# Mutating a minibinder against an Asticcacaulis DMP19 family protein

The target is a DMP19 family protein from Asticcacaulis.

Target sequence: MTGYWRLIEPYWENVSIYDGYDVFRKAFDTLPESSQHLFAAHWAQSEIYNGGFDQFFDNSTGVLALEAIERFKALGMPKIAALLKHSVDRLGETYPHDREERQEKLESLSEGFEDGLFFDLIDTEAGGLKIAADLYASKVLN

Starting minibinder: RRRRRIRRIRRRMANRARFLRRLVEEERDIVENGGDPEDIAYYLFLLEQFIRRAAEDAAELAELEQ

Predicted starting complex, target first:
């Protein structure tokens, strides 16, 4: 099965997560909806697999957090979405899109995140992200 | 503060070690089985992010432990 990367690769260089939320928002909103789902889920799983929720929020990738919640749901992965939402909610009633504010909230937390549960769910829910995303992509490309 | 930051970085490094083992096995399997170029590109992206984040953490940890 051809991978879902085909739906995000054409836009990869055009959507910056490194230049602040407003720049991200403007570019991300130009993507087809299917590419939006896959872009957000791909980045989130890459970062959280890499260094946990802590890394995801600490890095510029945190601009994706609210989108990733909705996009995991769209890909048929509501348990991962709920875990991500729970993690997001620990950063306050209003999610800090600004990286410095987000980093300050992270410094105030006394306990870590449920990284282990993420690792279990990302591999098993809907057959795992790659399988779920590839199936979604095959339907879109049909 | 500093001690808390060091613990957070070390936790990331431990997560990354677990992730690396999976990436290496999956990339190797695809290459050995004549994998689809798009699957290869997918795993190369993940490996590139691994390398980038590992280098960033190593550099920050060195600064904090001086």
């Amino acid at each position: 099965m051809t991978g879902y990367w085909r739906l995000i690769e054409p836009y990869w260089e055009n959507v910056s997560i490194y230049d602040g939320y407003d720049v991200f928002r403007k570019a991300f909103d130009t993507l087809p909806e299917s590419s939006q789902h896959l872009f957000a889920a791909h980045w989130a799983q890459s970062e959280i697999y890499n260094g946990g929720f802590d890394q995801f929020f600490d890095n510029s990738t945190g601009v994706l957090a609210l989108e990733a919640i909705e996009r995991f749901k769209a890909l048929g992965m509501p348990k991962i979405a709920a875990l991500l939402k729970h993690s997001v909610d620990r950063l306050g009633e209003t999610y800090p899109h600004d990286r410095e504010e987000r980093q300050e909230k992270l410094e105030s937390l006394s306990e870590g995140f449920e990284d282990g549960l993420f690792f279990d769910l990302i591999d098993t829910e809907a057959g795992g992200l790659k399988i779920a995303a590839d199936l979604y992509a095959s339907k879109v490309l049909n | 503060r500093r001690r808390r930051r060091i613990r957070r970085i070390r936790r990331r490094m431990a997560n990354r070690a677990r992730f690396l083992r999976r990436l290496v096995e999956e990339e190797r399997d695809i290459v050995e089985n004549g994998g689809d170029p798009e699957d290869i590109a997918y795993y190369l992206f993940l490996l590139e992010q691994f390398i980038r984040r590992a280098a960033e953490d190593a550099a920050e940890l060195a600064e904090l432990e001086q």

Every structure and binding outcome described here is computed, not measured.

## Candidate 1: F50→Q

Binder F50, on helix 2, only grazes target N50. F50→Q is a large predicted loss for binding. The variant cannot be placed on the target with any confidence, so there are no new contacts to inspect. Such a light touch hardly explains the result; perhaps the ring supports the binder's own fold. The starting design remains our reference, the best so far.

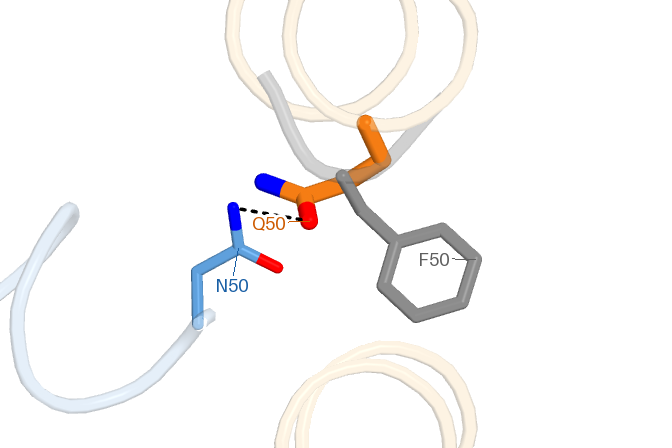
F50→Q beside target N50, with the old side chain in gray, the new one in orange and target residues in blue. These views use one predicted model apiece and draw its polar contacts as dashes; some don't hold up in repeat predictions, and the text doesn't count them.

## Candidate 2: F45→Y

On helix 2, binder F45 nestles among target W5, W12, H42 and W43. The modelled interaction of the F45→Y variant loses strength against the reference. Tyrosine keeps only W12 and H42, although binder Y42 gains a hydrogen bond to target Y4. The added hydroxyl probably makes the side chain too long for this aromatic pocket, and the mutation is dropped.

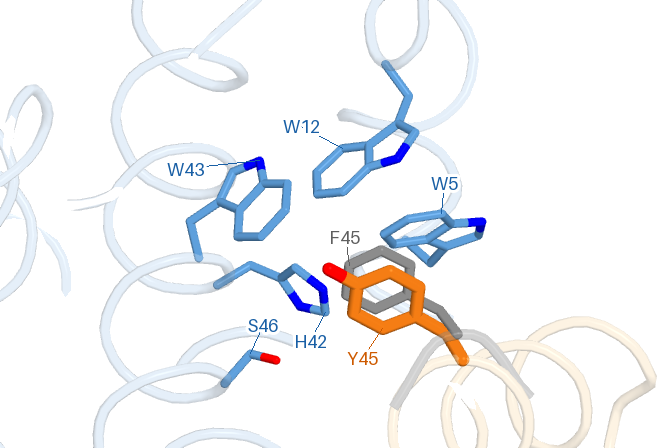
F45→Y among target W5, W12, H42 and W43.

## Candidate 3: R52→V

Binder R52, also on helix 2, just brushes target Y18. Following R52→V, the complex shows essentially unchanged predicted binding. Valine finds no lasting partner on the target, which suggests that the arginine's contact contributes little. The reference stays as it is.

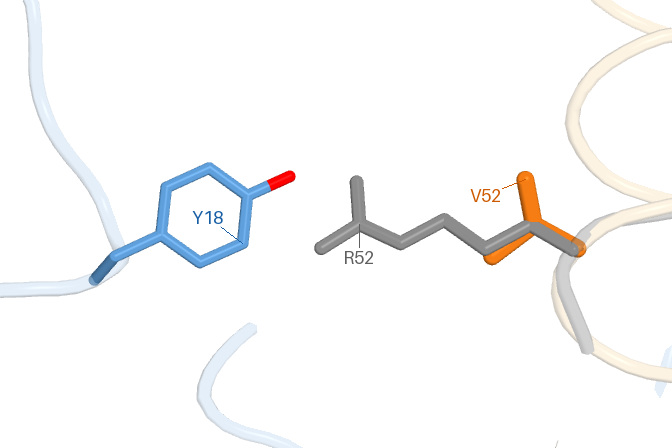
R52→V near target Y18.

## Candidate 4: D57→H

Farther along helix 2, binder D57 makes marginal contact with target Q55. Computed binding strength for D57→H seems lower than for the reference. Histidine hydrogen-bonds to Q55, but binder R16 loses its own bond to that residue and its backbone bond to target N50. Other contacts shift too, and the new bond may come at the expense of a better network. D57 stays.

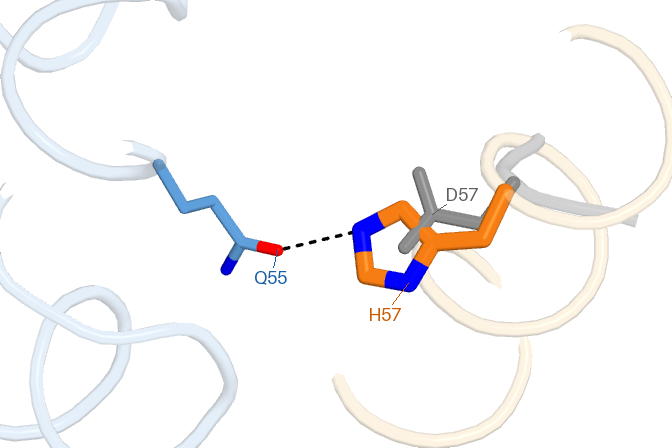
D57→H beside target Q55.

## Candidate 5: R8→K

Binder R8, on helix 1, lies against target D54 and forms salt bridges with D54 and D58. With R8→K, the predicted hold on the target is looser. Lysine keeps D54 but misses D58, and binder N15 and R16 lose hydrogen bonds to target D115 and N50, respectively. Charge alone seems insufficient: arginine's broad guanidinium group can span neighbouring carboxylates more readily than lysine's amine. R8 is retained.

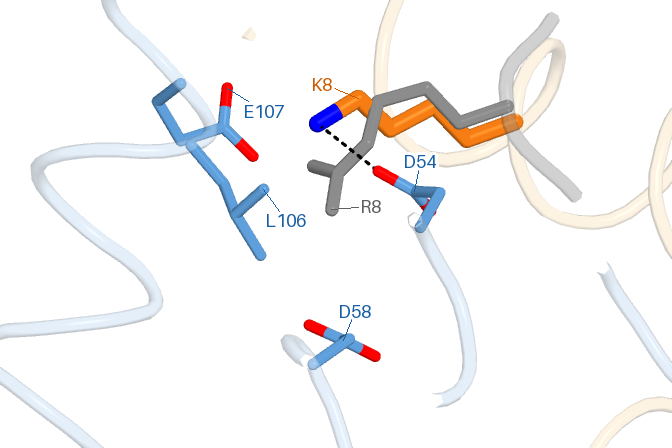
R8→K with target D54, D58, L106 and E107.

## Candidate 6: Y42→M

Binder Y42, on helix 2, rests against target Y4, H42 and K130. Y42→M is a predicted gain for binding. Methionine keeps Y4 and H42 and reaches target W5 in place of K130. Binder E38 also picks up target T2, while binder L46 slips off target S46. A flexible hydrophobic chain may settle more easily against the target's rings in this setting. This candidate becomes the reference.

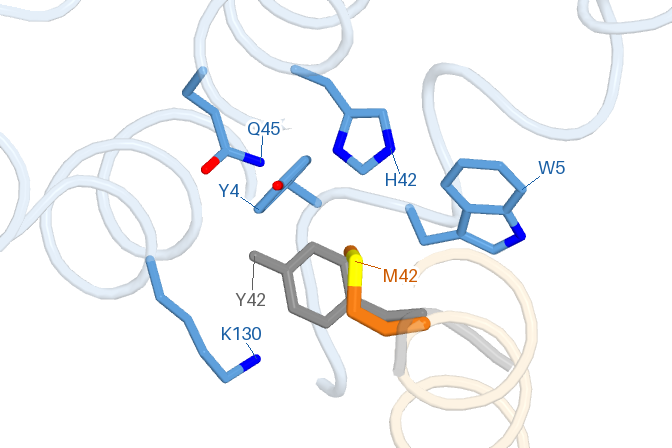
Y42→M among target Y4, W5, H42 and K130.

## Candidate 7: R8→E

This mutation reverses the charge of binder R8, the partner of target D54 and D58. The R8→E variant is modelled to interact more weakly than the reference. Glutamate still touches D54, but the salt bridges at this position are gone and like charges now sit close together. Repulsion from the acidic patch is a likely contributor, and the mutation is discarded.

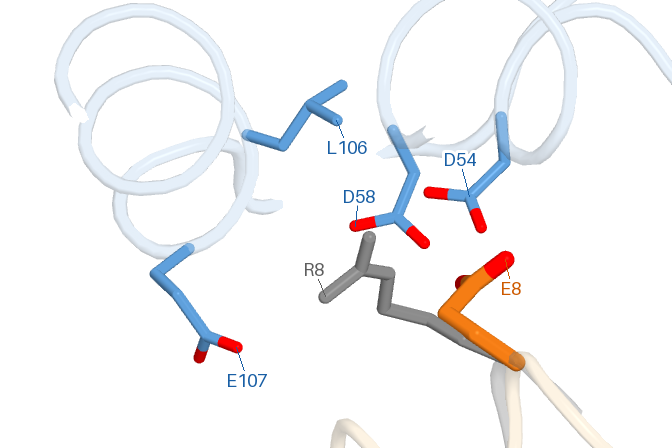
R8→E with target D54, D58, L106 and E107.

## Candidate 8: Q49→D

Binder Q49, midway along helix 2, leans on target W43 and makes a backbone hydrogen bond to target N50. Following Q49→D, predicted binding is severely impaired. No reliable bound arrangement emerges, so contacts cannot tell us why. Aspartate is shorter, charged and less comfortable in a helix, any of which could matter. Q49 stays.

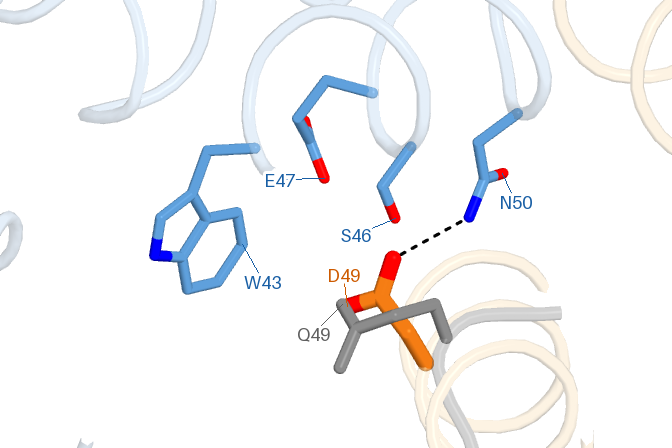
Q49→D near target W43, S46, E47 and N50.

## Candidate 9: E38→Y

Near the start of helix 2, binder E38 touches target T2, hydrogen-bonds to the backbone of G3 and forms a salt bridge with R6. Predicted binding strength for E38→Y seems higher than for the reference. Tyrosine lies across target G3, W5 and R6, while helix 1 gains some contacts and loses others. Covering this surface with a ring is probably worth more than the charge pair. Y38 joins M42 in the new reference.

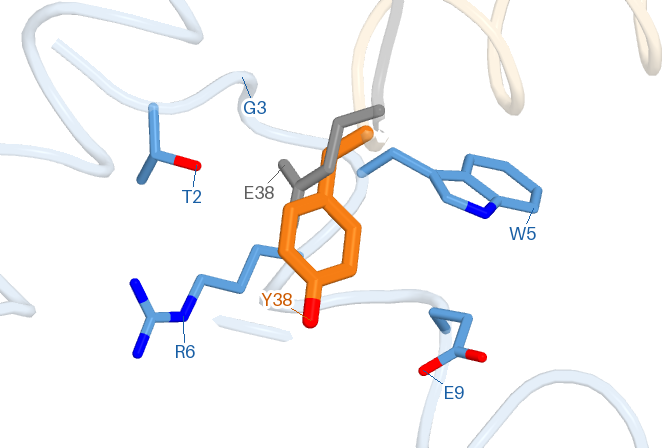
E38→Y with target T2, G3, W5 and R6.

## Candidate 10: R53→W

Binder R53, on helix 2, forms a salt bridge with target E47 and lies along N50 and Q55. R53→W leaves the modelled hold much looser. Tryptophan touches target W43, S46, E47 and N50 but cannot balance the charge of E47, and binder F45, L46 and Q49 all lose packing contacts. The bulky ring probably unseats this stretch of helix. The reference keeps R53.

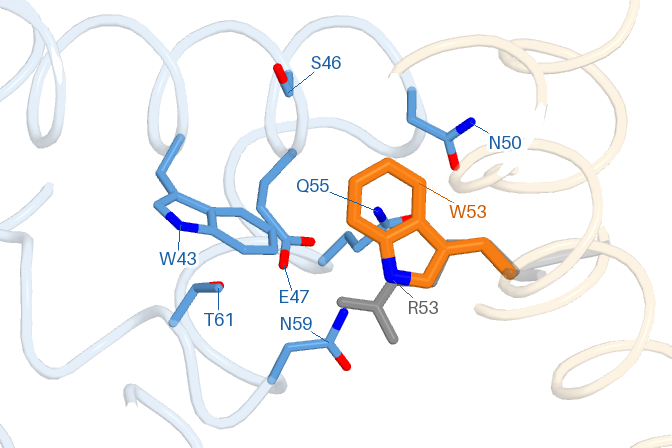
R53→W among target W43, S46, E47, N50 and Q55.

## Candidate 11: R4→G

Binder R4, early in helix 1, hydrogen-bonds to the backbone of target E107. R4→G is predicted to be roughly binding-neutral. Glycine makes no persistent contact, while binder R16 regains packing against target N50. The bond at this end of the helix appears dispensable, but without a gain the mutation is not carried forward.

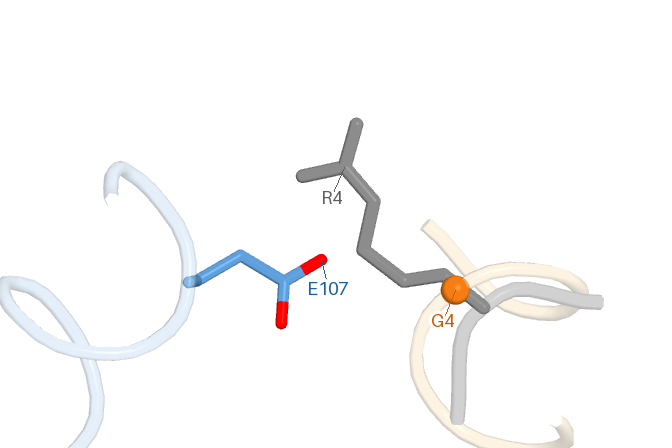
R4→G beside target E107.

## Candidate 12: F45→H

Binder F45 still occupies the pocket lined by target W5, W12, H42 and W43. The computed interaction of the F45→H variant gains strength over the reference. Histidine keeps the tryptophan contacts and forms a hydrogen bond to target H42. Unlike tyrosine, it offers polarity within a compact ring, which probably lets it bond without crowding the pocket. The reference now carries Y38, M42 and H45.

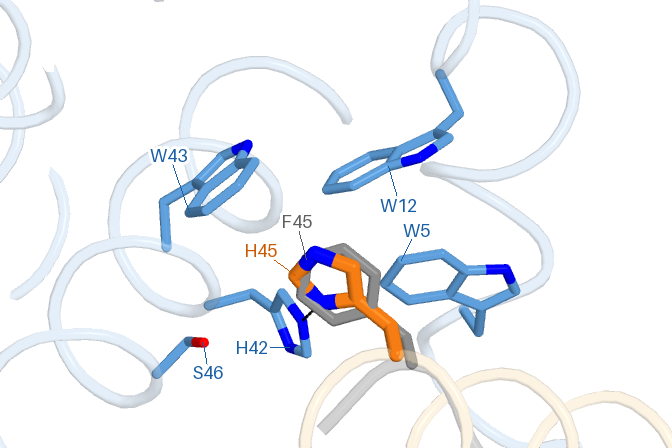
F45→H among target W5, W12, H42 and W43.

## Candidate 13: R53→W

With binder H45 in place, tryptophan again replaces R53, the partner of target E47, N50 and Q55. Following R53→W, the complex shows greatly impaired predicted binding. The ring makes the same contacts as before and the salt bridge is again absent. Among other losses, binder H45 gives up its bond to target H42. The preference for arginine seems to hold in both backgrounds.

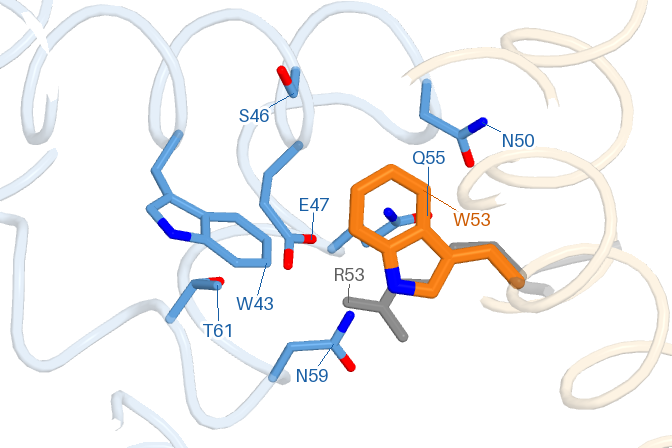
R53→W with target W43, S46, E47, N50 and Q55.

## Candidate 14: R12→N

Binder R12, on helix 1, runs over target G51, Q55 and D58 and forms salt bridges with D54 and D58. Modelled binding strength for R12→N seems far lower than for the reference. Asparagine reaches only G51. Binder R8 also loses its bridge to target D58, and binder R16 its bond to target Q55. The long, charged side chain appears to organize the surrounding polar network, and it stays.

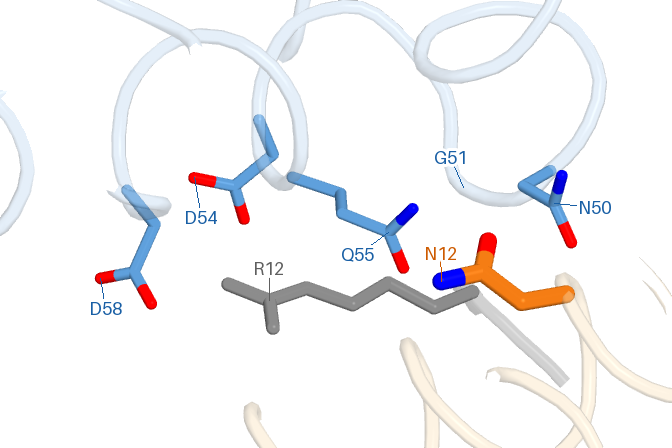
R12→N with target G51, D54, Q55 and D58.

## Candidate 15: M42→Y

Binder M42 now touches target Y4, W5, H42 and K130, and M42→Y restores the starting residue. The predicted hold is neither appreciably tighter nor looser. Tyrosine gives up W5 but hydrogen-bonds to target Q45. Methionine's earlier advantage therefore seems to depend on context, perhaps because binder Y38 now covers W5 as well. M42 remains in the reference.

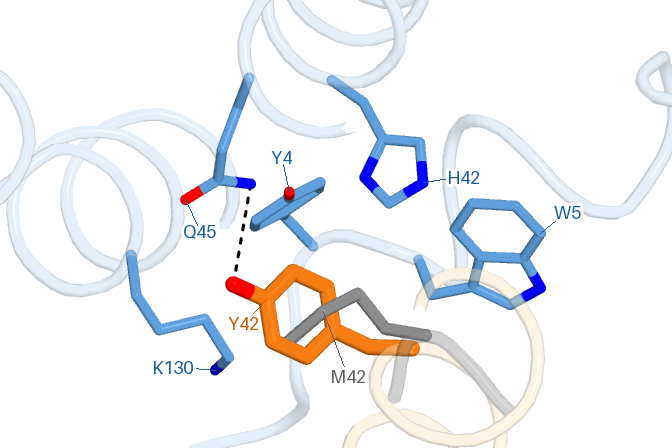
M42→Y among target Y4, W5, H42, Q45 and K130.

## Candidate 16: R8→E

In the current reference, binder R8 still bridges target D54 and D58. R8→E is a computed loss for binding. Glutamate again puts a negative charge beside D54, and binder R12 loses its packing against D58. A new salt bridge from binder R11 to target D115 apparently cannot offset the mismatch, so R8 is kept.

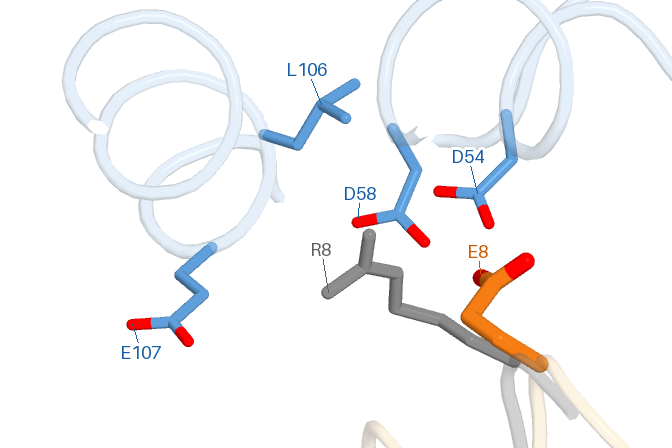
R8→E near target D54, D58, L106 and E107.

## Candidate 17: Y38→E

Binder Y38 covers target G3, W5 and R6, and this mutation returns it to glutamate. The predicted interaction of the Y38→E variant loses strength against the reference. The salt bridge to R6 comes back, but the packing against G3 and W5 goes. Binder D36 also lets go of target T2, and binder H45 of target W43. The ring seems to help seat this whole region, and it is retained.

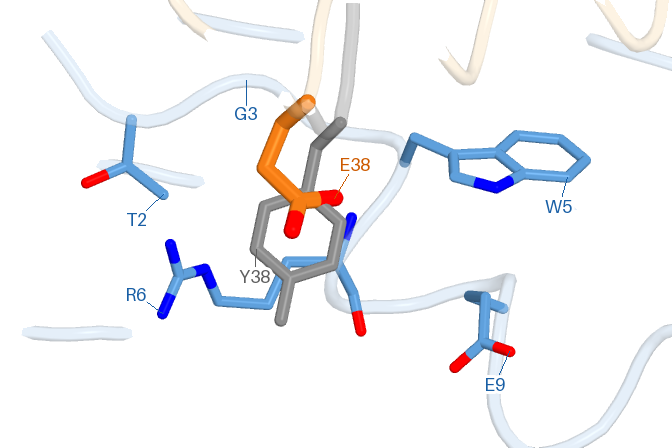
Y38→E with target T2, G3, W5 and R6.

## Candidate 18: Y38→F

Here binder Y38 loses only the hydroxyl from the ring that lies on target G3, W5 and R6. Following Y38→F, modelled binding is about the same. Phenylalanine preserves those contacts and also touches target E9. This points to the ring as the useful part of tyrosine, with the hydroxyl optional. The reference is unchanged.

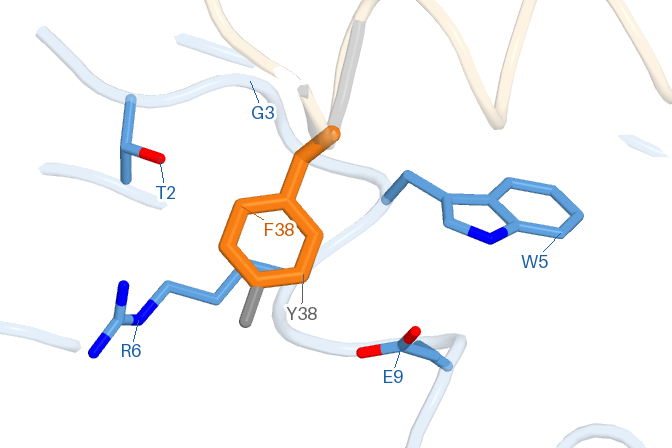
Y38→F with target G3, W5, R6 and E9.

## Candidate 19: Q49→W

Binder Q49 sits against target W43, with its backbone hydrogen-bonded to target N50. Expected binding strength for Q49→W is far lower than for the reference. Tryptophan still touches W43, but the bond to N50 disappears, and binder R12 and Y38 lose contacts elsewhere on the interface. The bulk may wedge the binder out of position. Together with the aspartate result, this suggests a site sensitive to size and chemistry, and Q49 stays.

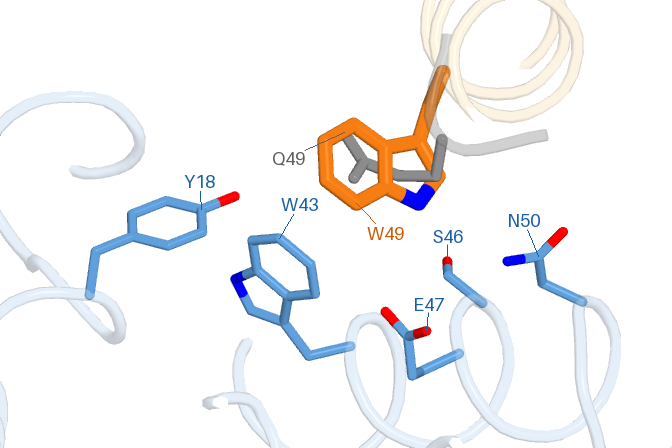
Q49→W near target Y18, W43, S46, E47 and N50.

## The best design and what the target wants

The best design is candidate 12, which carries E38→Y, Y42→M and F45→H. It is predicted to bind far better than the starting design, and its interface is modelled with confidence.

Final sequence: RRRRRIRRIRRRMANRARFLRRLVEEERDIVENGGDPYDIAMYLHLLEQFIRRAAEDAAELAELEQ

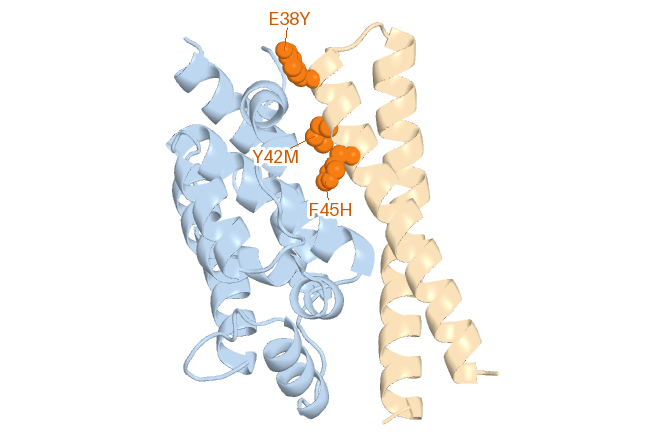
The whole final complex, with the target in pale blue, the binder in pale orange and the side chains that differ from the start as orange spheres.

On helix 1, the predictions favor arginines at binder positions 8 and 12, facing target D54 and D58. Lysine or glutamate at 8 is disfavored, and asparagine at 12 strongly so. Binder R16, F19 and R22 extend the modelled interface over target N50, Y49 and D123, although no mutation tests them directly.

On helix 2, the predictions favor an aromatic ring at binder position 38, either tyrosine or phenylalanine, over glutamate. Position 42 accepts methionine or tyrosine once Y38 and H45 are present. Position 45 does best with histidine, which fits among the target's tryptophans and bonds to its H42, while the longer tyrosine is best avoided.

The predictions also favor keeping binder Q49 against target W43, binder R53 paired with target E47, and binder F50 and D57 despite their slight contacts at the start. Tryptophan at 49 or 53, aspartate at 49 and glutamine at 50 all carry large computed penalties, whereas binder positions 4 and 52 tolerate the smaller residues tried.